The target was a MipA/OmpV family protein from Fusobacterium nucleatum subsp. polymorphum, or possibly one domain of it. Its site consisted mainly of β-strands, including those at both ends of the chain, along with neighbouring loops. The binder was a 65-residue minibinder with two strands, a connecting loop and a helix. All structures and effects on binding described here came from computation, not experiment.

Target sequence: MYLEGTEIGAKFIDTERFDTSVFFELQDGHYIKPSKMDSGYRTIKKRKFQQTFGLKADVRLDELSKNLTFSPYFSVGNRGTQTGASLSYLYMPAENIIISPLISTKYLSKKYTDYYFGVDRDELGGNITNEYNPDGAFEFGAGLYGEYYFTKHISALAYVNMSRYSSEVRKSPITEDRIITNVGAGLKYTF

Starting binder sequence: MEEKKEKKVKVSIYPAIIIDDNGKLYFLFFVASQKGSLFREEEADALPAFKSLLRYVRKVRKRRR

Predicted starting complex, target first:
């Protein structure tokens, strides 16, 4: 079994070429409340996180390229379904340095997009002038992870990620930016 | 009326625990920030980015075994 922040899971297939896990995610989606919205967008109803159950795999594509991994997943939750995959590469230019680029895509079901990005008649007001009933949508991502080991127990890590949603999300009256960029850095202690 | 207001940069701090498939324990202390906002919010947090990082960390662990 593994624990990863708010995700818990277990491998049930584990071979040299791939592994497959079941997982539960306790905090999927978005938490949005009226008081946190910009002025003119506060007539919305609250959106809450969901819990999801899913299947994921890591498929090692070493025959195409050493250290290349394909990672598909599928999940269901009370706010909808999603499926996606990522392709990642592990580059180790030295034994204490890791650099790993990743690209990803996911599909968000209509139930998911309707809950988070849709707008009902009773949410109109201020700058929100029309209802919105989206269909399913895509999210695309690209990222780069880096890690430096000072010792076998202590490492520094850094990452950057960019993500972009398809037009079904971007057309929502309550969404704003097309590209979301995230950066971070930190320390990791390995026991 | 169409003028886009620039959001304040928000820096968030995330402690986390990972237990990998072999039972090995990791503590993380991570500082993150986000440019842009998916929703029309006054402030956007970096929680999605932090969750993405946790997935990277586990993936890297599995390939290095």
């Amino acid at each position: 079994m593994y624990l990863e922040g708010t995700e818990i899971g277990a491998k049930f297939i584990d071979t040299e070429r791939f592994d497959t896990s079941v997982f539960f995610e306790l905090q999927d989606g978005h938490y949005i409340k009226p008081s946190k919205m910009d002025s003119g967008y506060r007539t919305i109803k609250k959106r809450k996180f969901q819990q999801t159950f899913g299947l994921k795999a890591d498929v090692r594509l070493d025959e195409l390229s050493k250290n290349l991994t394909f990672s598909p997943y599928f999940s269901v939750g009370n706010r909808g379904t999603q499926t996606g995959a990522s392709l990642s590469y592990l580059y180790m230019p030295a034994e204490n340095i890791i650099i790993s680029p990743l690209i990803s895509t996911k599909y968000l079901s209509k139930k998911y997009t309707d809950y988070y990005f849709g707008v009902d008649r009773d949410e109109l007001g201020g700058n929100i002038t029309n209802e919105y009933n989206p269909d399913g949508a895509f999210e695309f991502g690209a990222g780069l992870y880096g890690e430096y080991y000072f010792t076998k127990h202590i490492s520094a890590l850094a990452y950057v990620n960019m993500s972009r949603y398809s037009s079904e999300v971007r057309k929502s009256p309550i969404t704003e930016d097309r590209i979301i960029t995230n950066v971070g850095a930190g320390l990791k202690y390995t026991f | 009326m169409e003028e886009k207001k620039e959001k304040k940069v928000k820096v968030s701090i995330y402690p986390a625990i990972i237990i990998d498939d072999n039972g090995k324990l990791y503590f993380l202390f991570f500082v993150a920030s986000q440019k842009g906002s998916l929703f029309r919010e006054e402030e956007a947090d970096a929680l999605p980015a932090f969750k993405s990082l946790l997935r990277y960390v586990r993936k890297v662990r599995k390939r290095r075994r």

The binder's strands paired with target L3 and G5 on one side and the stretch from T181 to F191 on the other. Its loop lay near target F117 and I174, and its helix crossed target Y145 and Y159. Each mutant was compared with the template, the best design up to that point.

With Y26H, S33A and R55K, the predicted interaction was essentially unaffected. H26 kept the tyrosine's packing against target K188 and T190 and added a hydrogen bond to T190. A33 preserved the backbone pairing with target V183, and K55 formed salt bridges with target E4 and E7. Small packing losses elsewhere may have offset these gains.

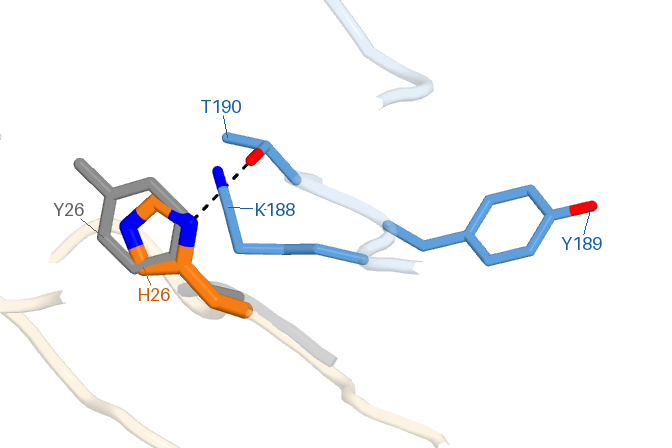
Y26H beside target K188, Y189 and T190, with the old side chain in gray, the new in orange and target residues in blue. Throughout, dashed lines are the polar contacts of just the one model drawn; the text counts only contacts that most of the models share.

Carrying E41Y and R58T, the binder was predicted to be about as strong as the template. Both mutations traded a salt bridge for neutral contacts. The new tyrosine lost the charge pairing with target K36 but packed against it and hydrogen-bonded to the target Y31 backbone, while T58 hydrogen-bonded to target E4.

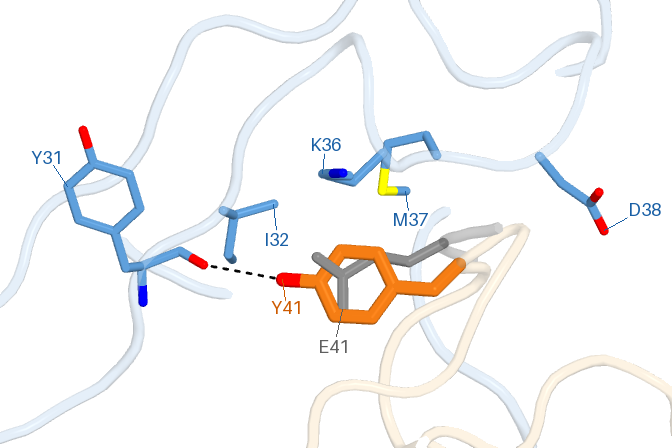
E41Y with target Y31, I32, K36 and M37.

The mutant with F29I, E43D and Y56R was a stronger predicted hit and became the template. I29 retained the backbone bond to target L187, and position 43 made no lasting contact in either form. R56 gave up the tyrosine's contacts with target G143 and Y159, still packed against L102 and Y145, and hydrogen-bonded to S100. Arginine's long stem and polar tip plausibly suited this mixed surface, although its contribution was not isolated.

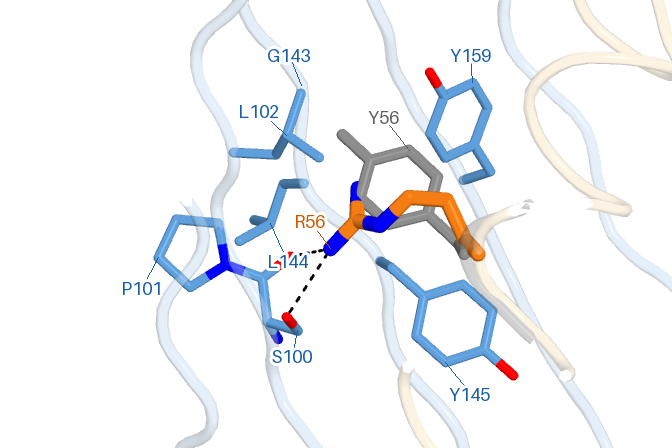
Y56R with target S100, L102, G143, Y145 and Y159.

When I29L, A46S and R58H were assessed, the modelled binder performed like the template. L29 kept the strand pairing, and S46 gained a hydrogen bond to target N182. H58 replaced the salt bridge to target E4 with a hydrogen bond, but also removed a positive charge near target K56, a possibly even exchange.

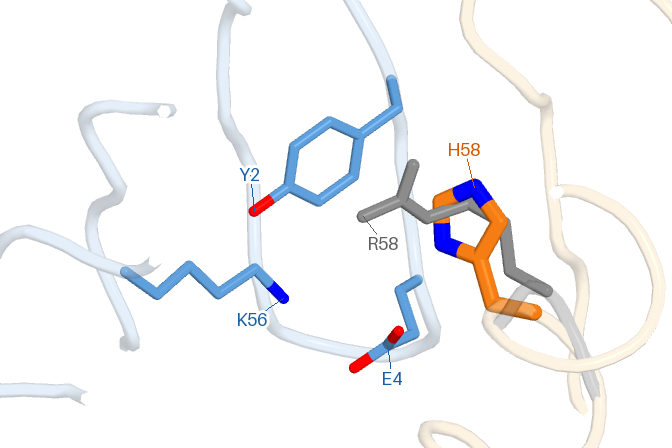
R58H with target Y2, E4 and K56.

After S33A and R40K, the binder was expected to bind as before. A33 again preserved the pairing. K40 kept its backbone bonds to target D38 and I174 but lost arginine's hydrogen bonds to target Y41, P173 and T175. A new salt bridge with target E176 may have compensated.

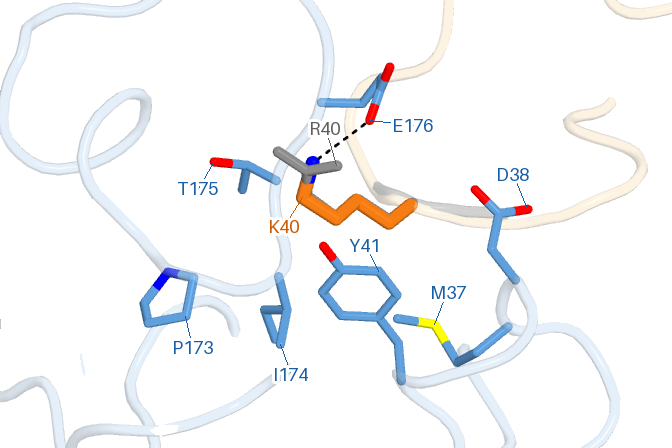
R40K with target Y41, P173, I174, T175 and E176.

With I18F and K62M, the interaction was predicted to be disfavoured. F18 scarcely reached target E4, against which isoleucine had packed, and neighbouring binder I17 lost its backbone bond to target G5. Uncharged M62 could not maintain lysine's salt bridges with target D19 and D58. Either disturbed pairing or lost charge attraction could have been responsible.

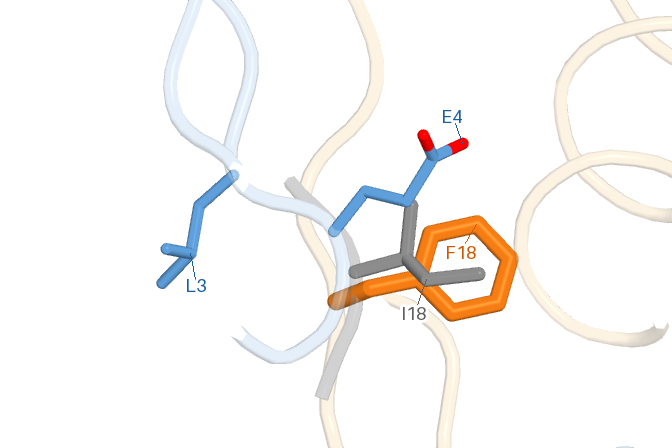
I18F beside target L3 and E4.

Carrying A49M, V57L and R63E, the binder showed no clear change in predicted strength. M49 extended from target N182 to Y159 and V183, whereas L57 lost contact with target K188. E63 gave up arginine's packing and its salt bridge with target D62, but hydrogen-bonded to target T69 and S88. Even a charge reversal was thus accommodated in this combination.

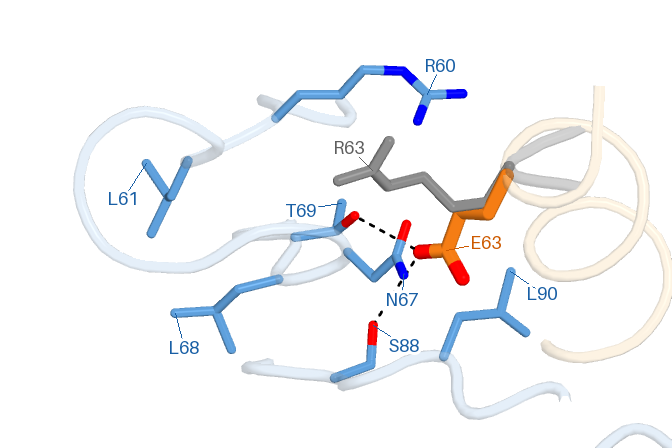
R63E with target R60, N67, T69, S88 and L90.

The mutant with E41W, L47R and R55I was a weaker predicted hit. W41 added packing against target M37, and R47 still lay against target F49, though now bringing a charge to a hydrophobic contact. I55 packed on target E4 but lost the salt bridges with E7 and E25. Both changes in charge were plausible liabilities.

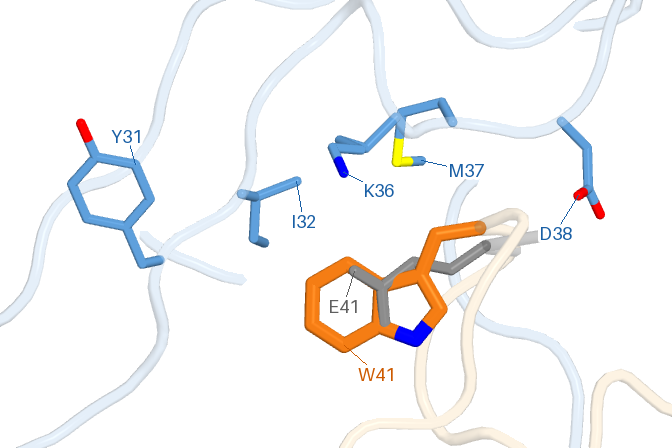
E41W with target I32, K36 and M37.

Assessed together, F27L, L47W and L54H underperformed the template in the model. L27 kept the backbone bond to target Y189 and packed against F191. W47 reached beyond target F49 to T6 and Q27, and H54 settled more closely against target E4 and G5. These mostly added contacts did not explain the decline.

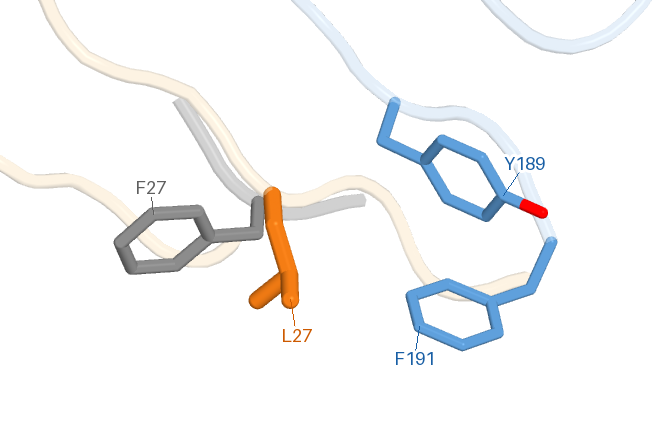
F27L with target Y189 and F191.

After F27L, R56Y and R58I, predicted binding was much as before. L27 made the same contacts as in the preceding mutant. The restored Y56 left target S100 and hydrogen-bonded to G143 and N161, while I58 retained only packing against target E4. Position 56 therefore seemed able to take either tyrosine or arginine, which cautioned against crediting the earlier gain to arginine alone.

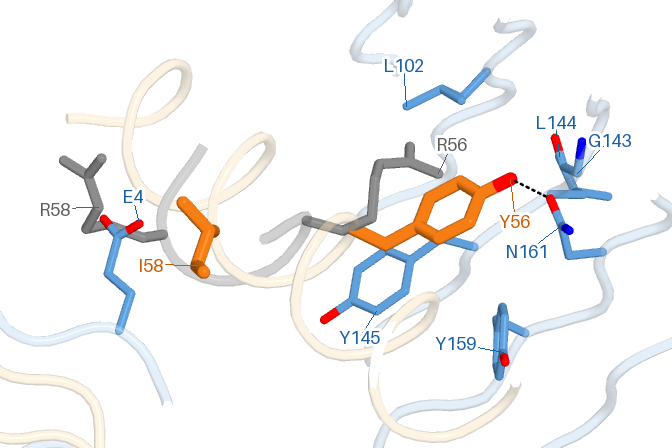
R56Y and R58I with target E4, L102, G143, Y145, Y159 and N161.

With A32V and F39Y, the computed interaction was favoured, and this mutant became the template. V32 packed against target N182, where alanine had only grazed V183 and G184. Y39 kept phenylalanine's contacts with target H30, I32, F117 and I174 and added a hydrogen bond to the Y116 backbone, presumably through its hydroxyl. Binder K7 and K8 also gained contacts with target D177, I179 and D38. Fuller packing and the new polar anchor could both have helped.

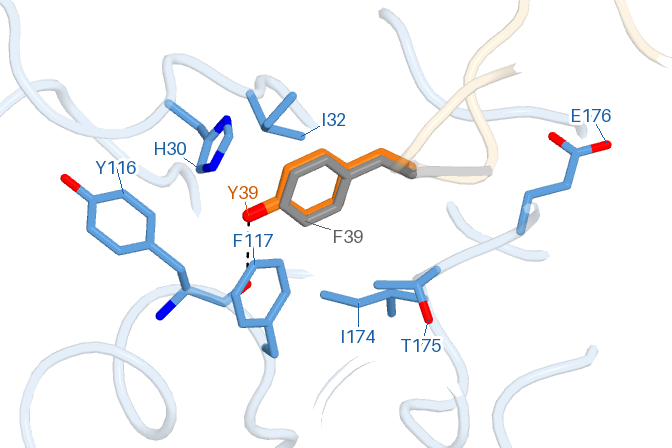
F39Y with target H30, I32, Y116, F117 and I174.

Carrying L38P and R40K, the binder was predicted to be weaker than the template. P38 retained leucine's contacts with target F117, Y165 and E176. K40 lost the hydrogen bonds to target Y41 and P173, and binder K7 and K8 lost their recent gains. Since R40K had been tolerated earlier, proline's restricted backbone was a reasonable suspect, though the template had also changed.

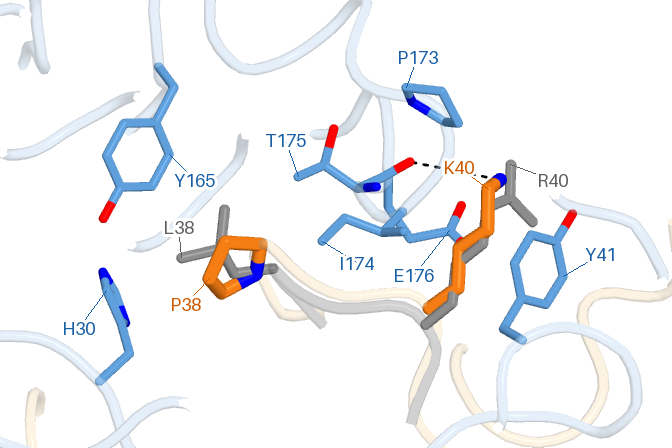
L38P and R40K with target Y41, Y165, P173, T175 and E176.

The mutant with Y14F, L38P and R40K was also a weaker predicted hit. Position 14 had no persistent target contact with either ring. The loop mutations produced much the same losses as before, this time without a salt bridge from K40 to target E176.

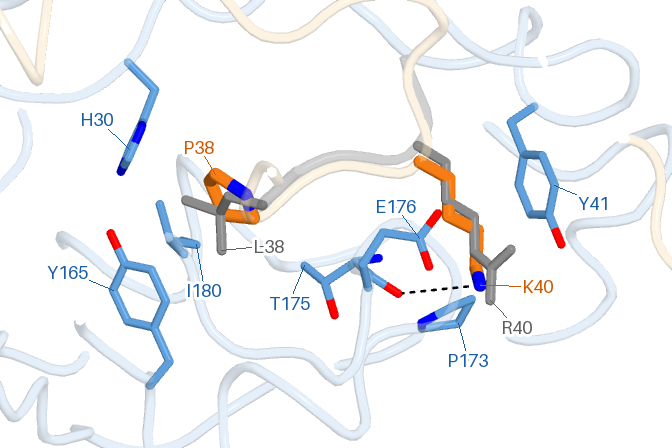
L38P and R40K with target H30, Y41, Y165, T175 and E176.

When Y39R and K51L were assessed, the modelled binder underperformed the template. R39 left the tyrosine's site around target H30, I32 and F117 and took up the contacts previously made by binder R40, suggesting that the loop had slipped by one residue. L51, lacking lysine's amino group, lost the polar bonds to target T6, E25 and Q27. Either change could have been costly.

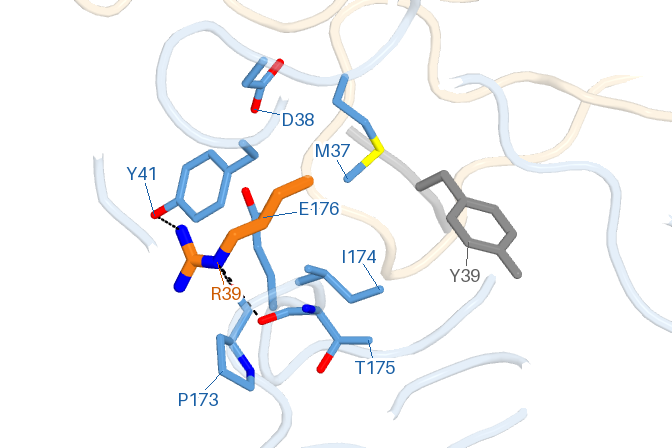
Y39R with target D38, Y41, I174 and E176, with the old binder laid onto the new pose.

After E6G, S37N and R40K, the binder was expected to bind more loosely. Position 6 made no stable contact before or after. N37 lost serine's backbone-mediated bonds to target D177, and K40 again traded side-chain hydrogen bonds for a salt bridge with target E176. The small serine may have helped the loop fit closely, but it was not tested alone.

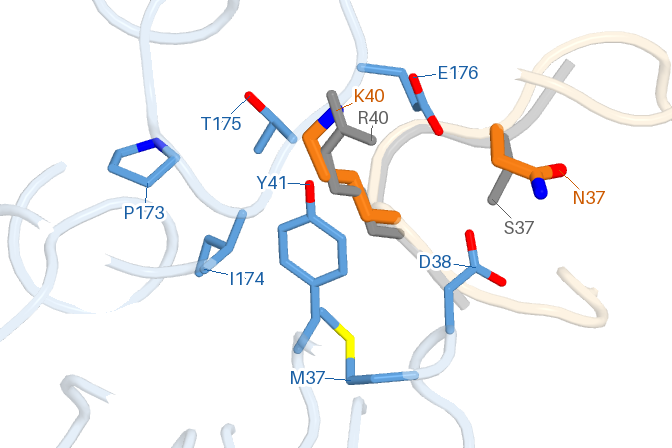
S37N and R40K with target D38, Y41, I174, T175 and E176.

With L25P and I29A, the predicted interaction was disfavoured. P25 still packed against target F191 but lost the backbone hydrogen bond, consistent with proline's lack of an amide hydrogen. A29 stayed paired with target L187, although alanine generally supports a strand less well than isoleucine.

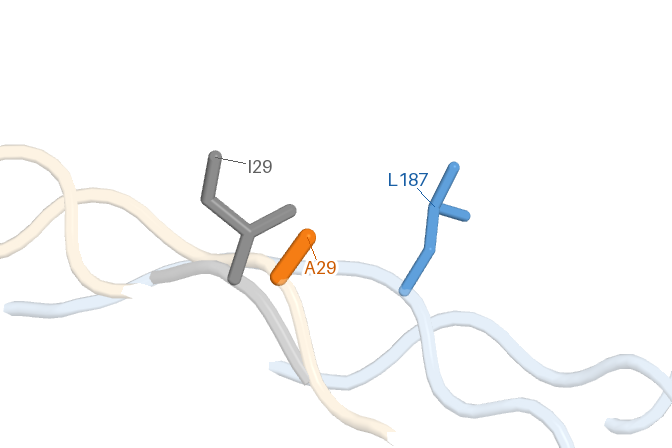
I29A beside target L187.

Carrying L54Y and R55K, the binder was predicted to match the template. Y54 extended leucine's packing from target E4 to G5, and K55 exchanged packing on E4 for salt bridges with target E7 and E25. Binder K51 meanwhile lost its own bridge to E25, so the charge pairing may simply have been redistributed.

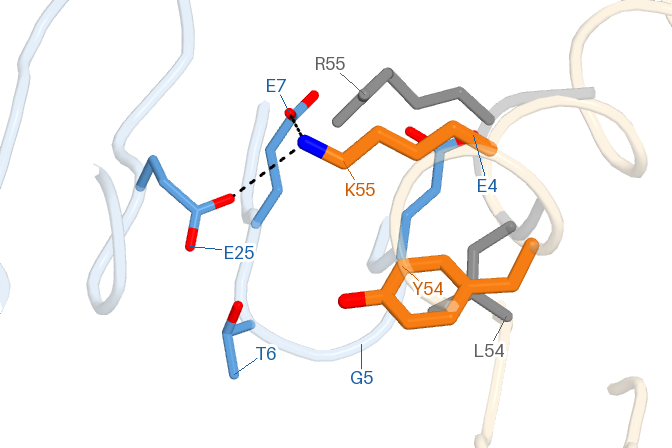
L54Y and R55K with target E4, G5, E7 and E25.

The best design overall combined F29I, E43D and Y56R with A32V and F39Y. It had a confidently modelled interface and was predicted to bind far better than the starting design.

Final binder sequence: MEEKKEKKVKVSIYPAIIIDDNGKLYFLIFVVSQKGSLYREEDADALPAFKSLLRRVRKVRKRRR

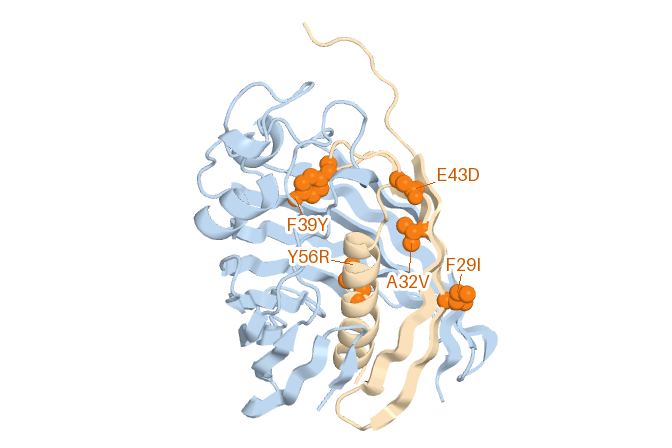
The final complex, with the target in pale blue, the binder in pale orange and the side chains that differ from the start as orange spheres.

The predictions favoured a binder that paired with both terminal strands of the target, through binder positions 17 and 19 and alternate positions from 25 to 35. The preferred design had branched hydrophobic residues at 29 and 32, and a loop with serine at 37, leucine at 38, tyrosine at 39 beside target F117, and arginine at 40 against target Y41 and I174. Its helix placed nonpolar residues at 53, 57 and 60 around target Y145, a long or aromatic side chain at 56, and lysines at 51 and 62 facing target carboxylates. Positions 58 and 63 appeared more permissive.

The features to avoid, each seen only in combination with other mutations, were proline at 25 or 38, asparagine at 37, arginine at 39, bulky or charged replacements at 47, phenylalanine at 18, and loss of positive charge at 51, 55 or 62.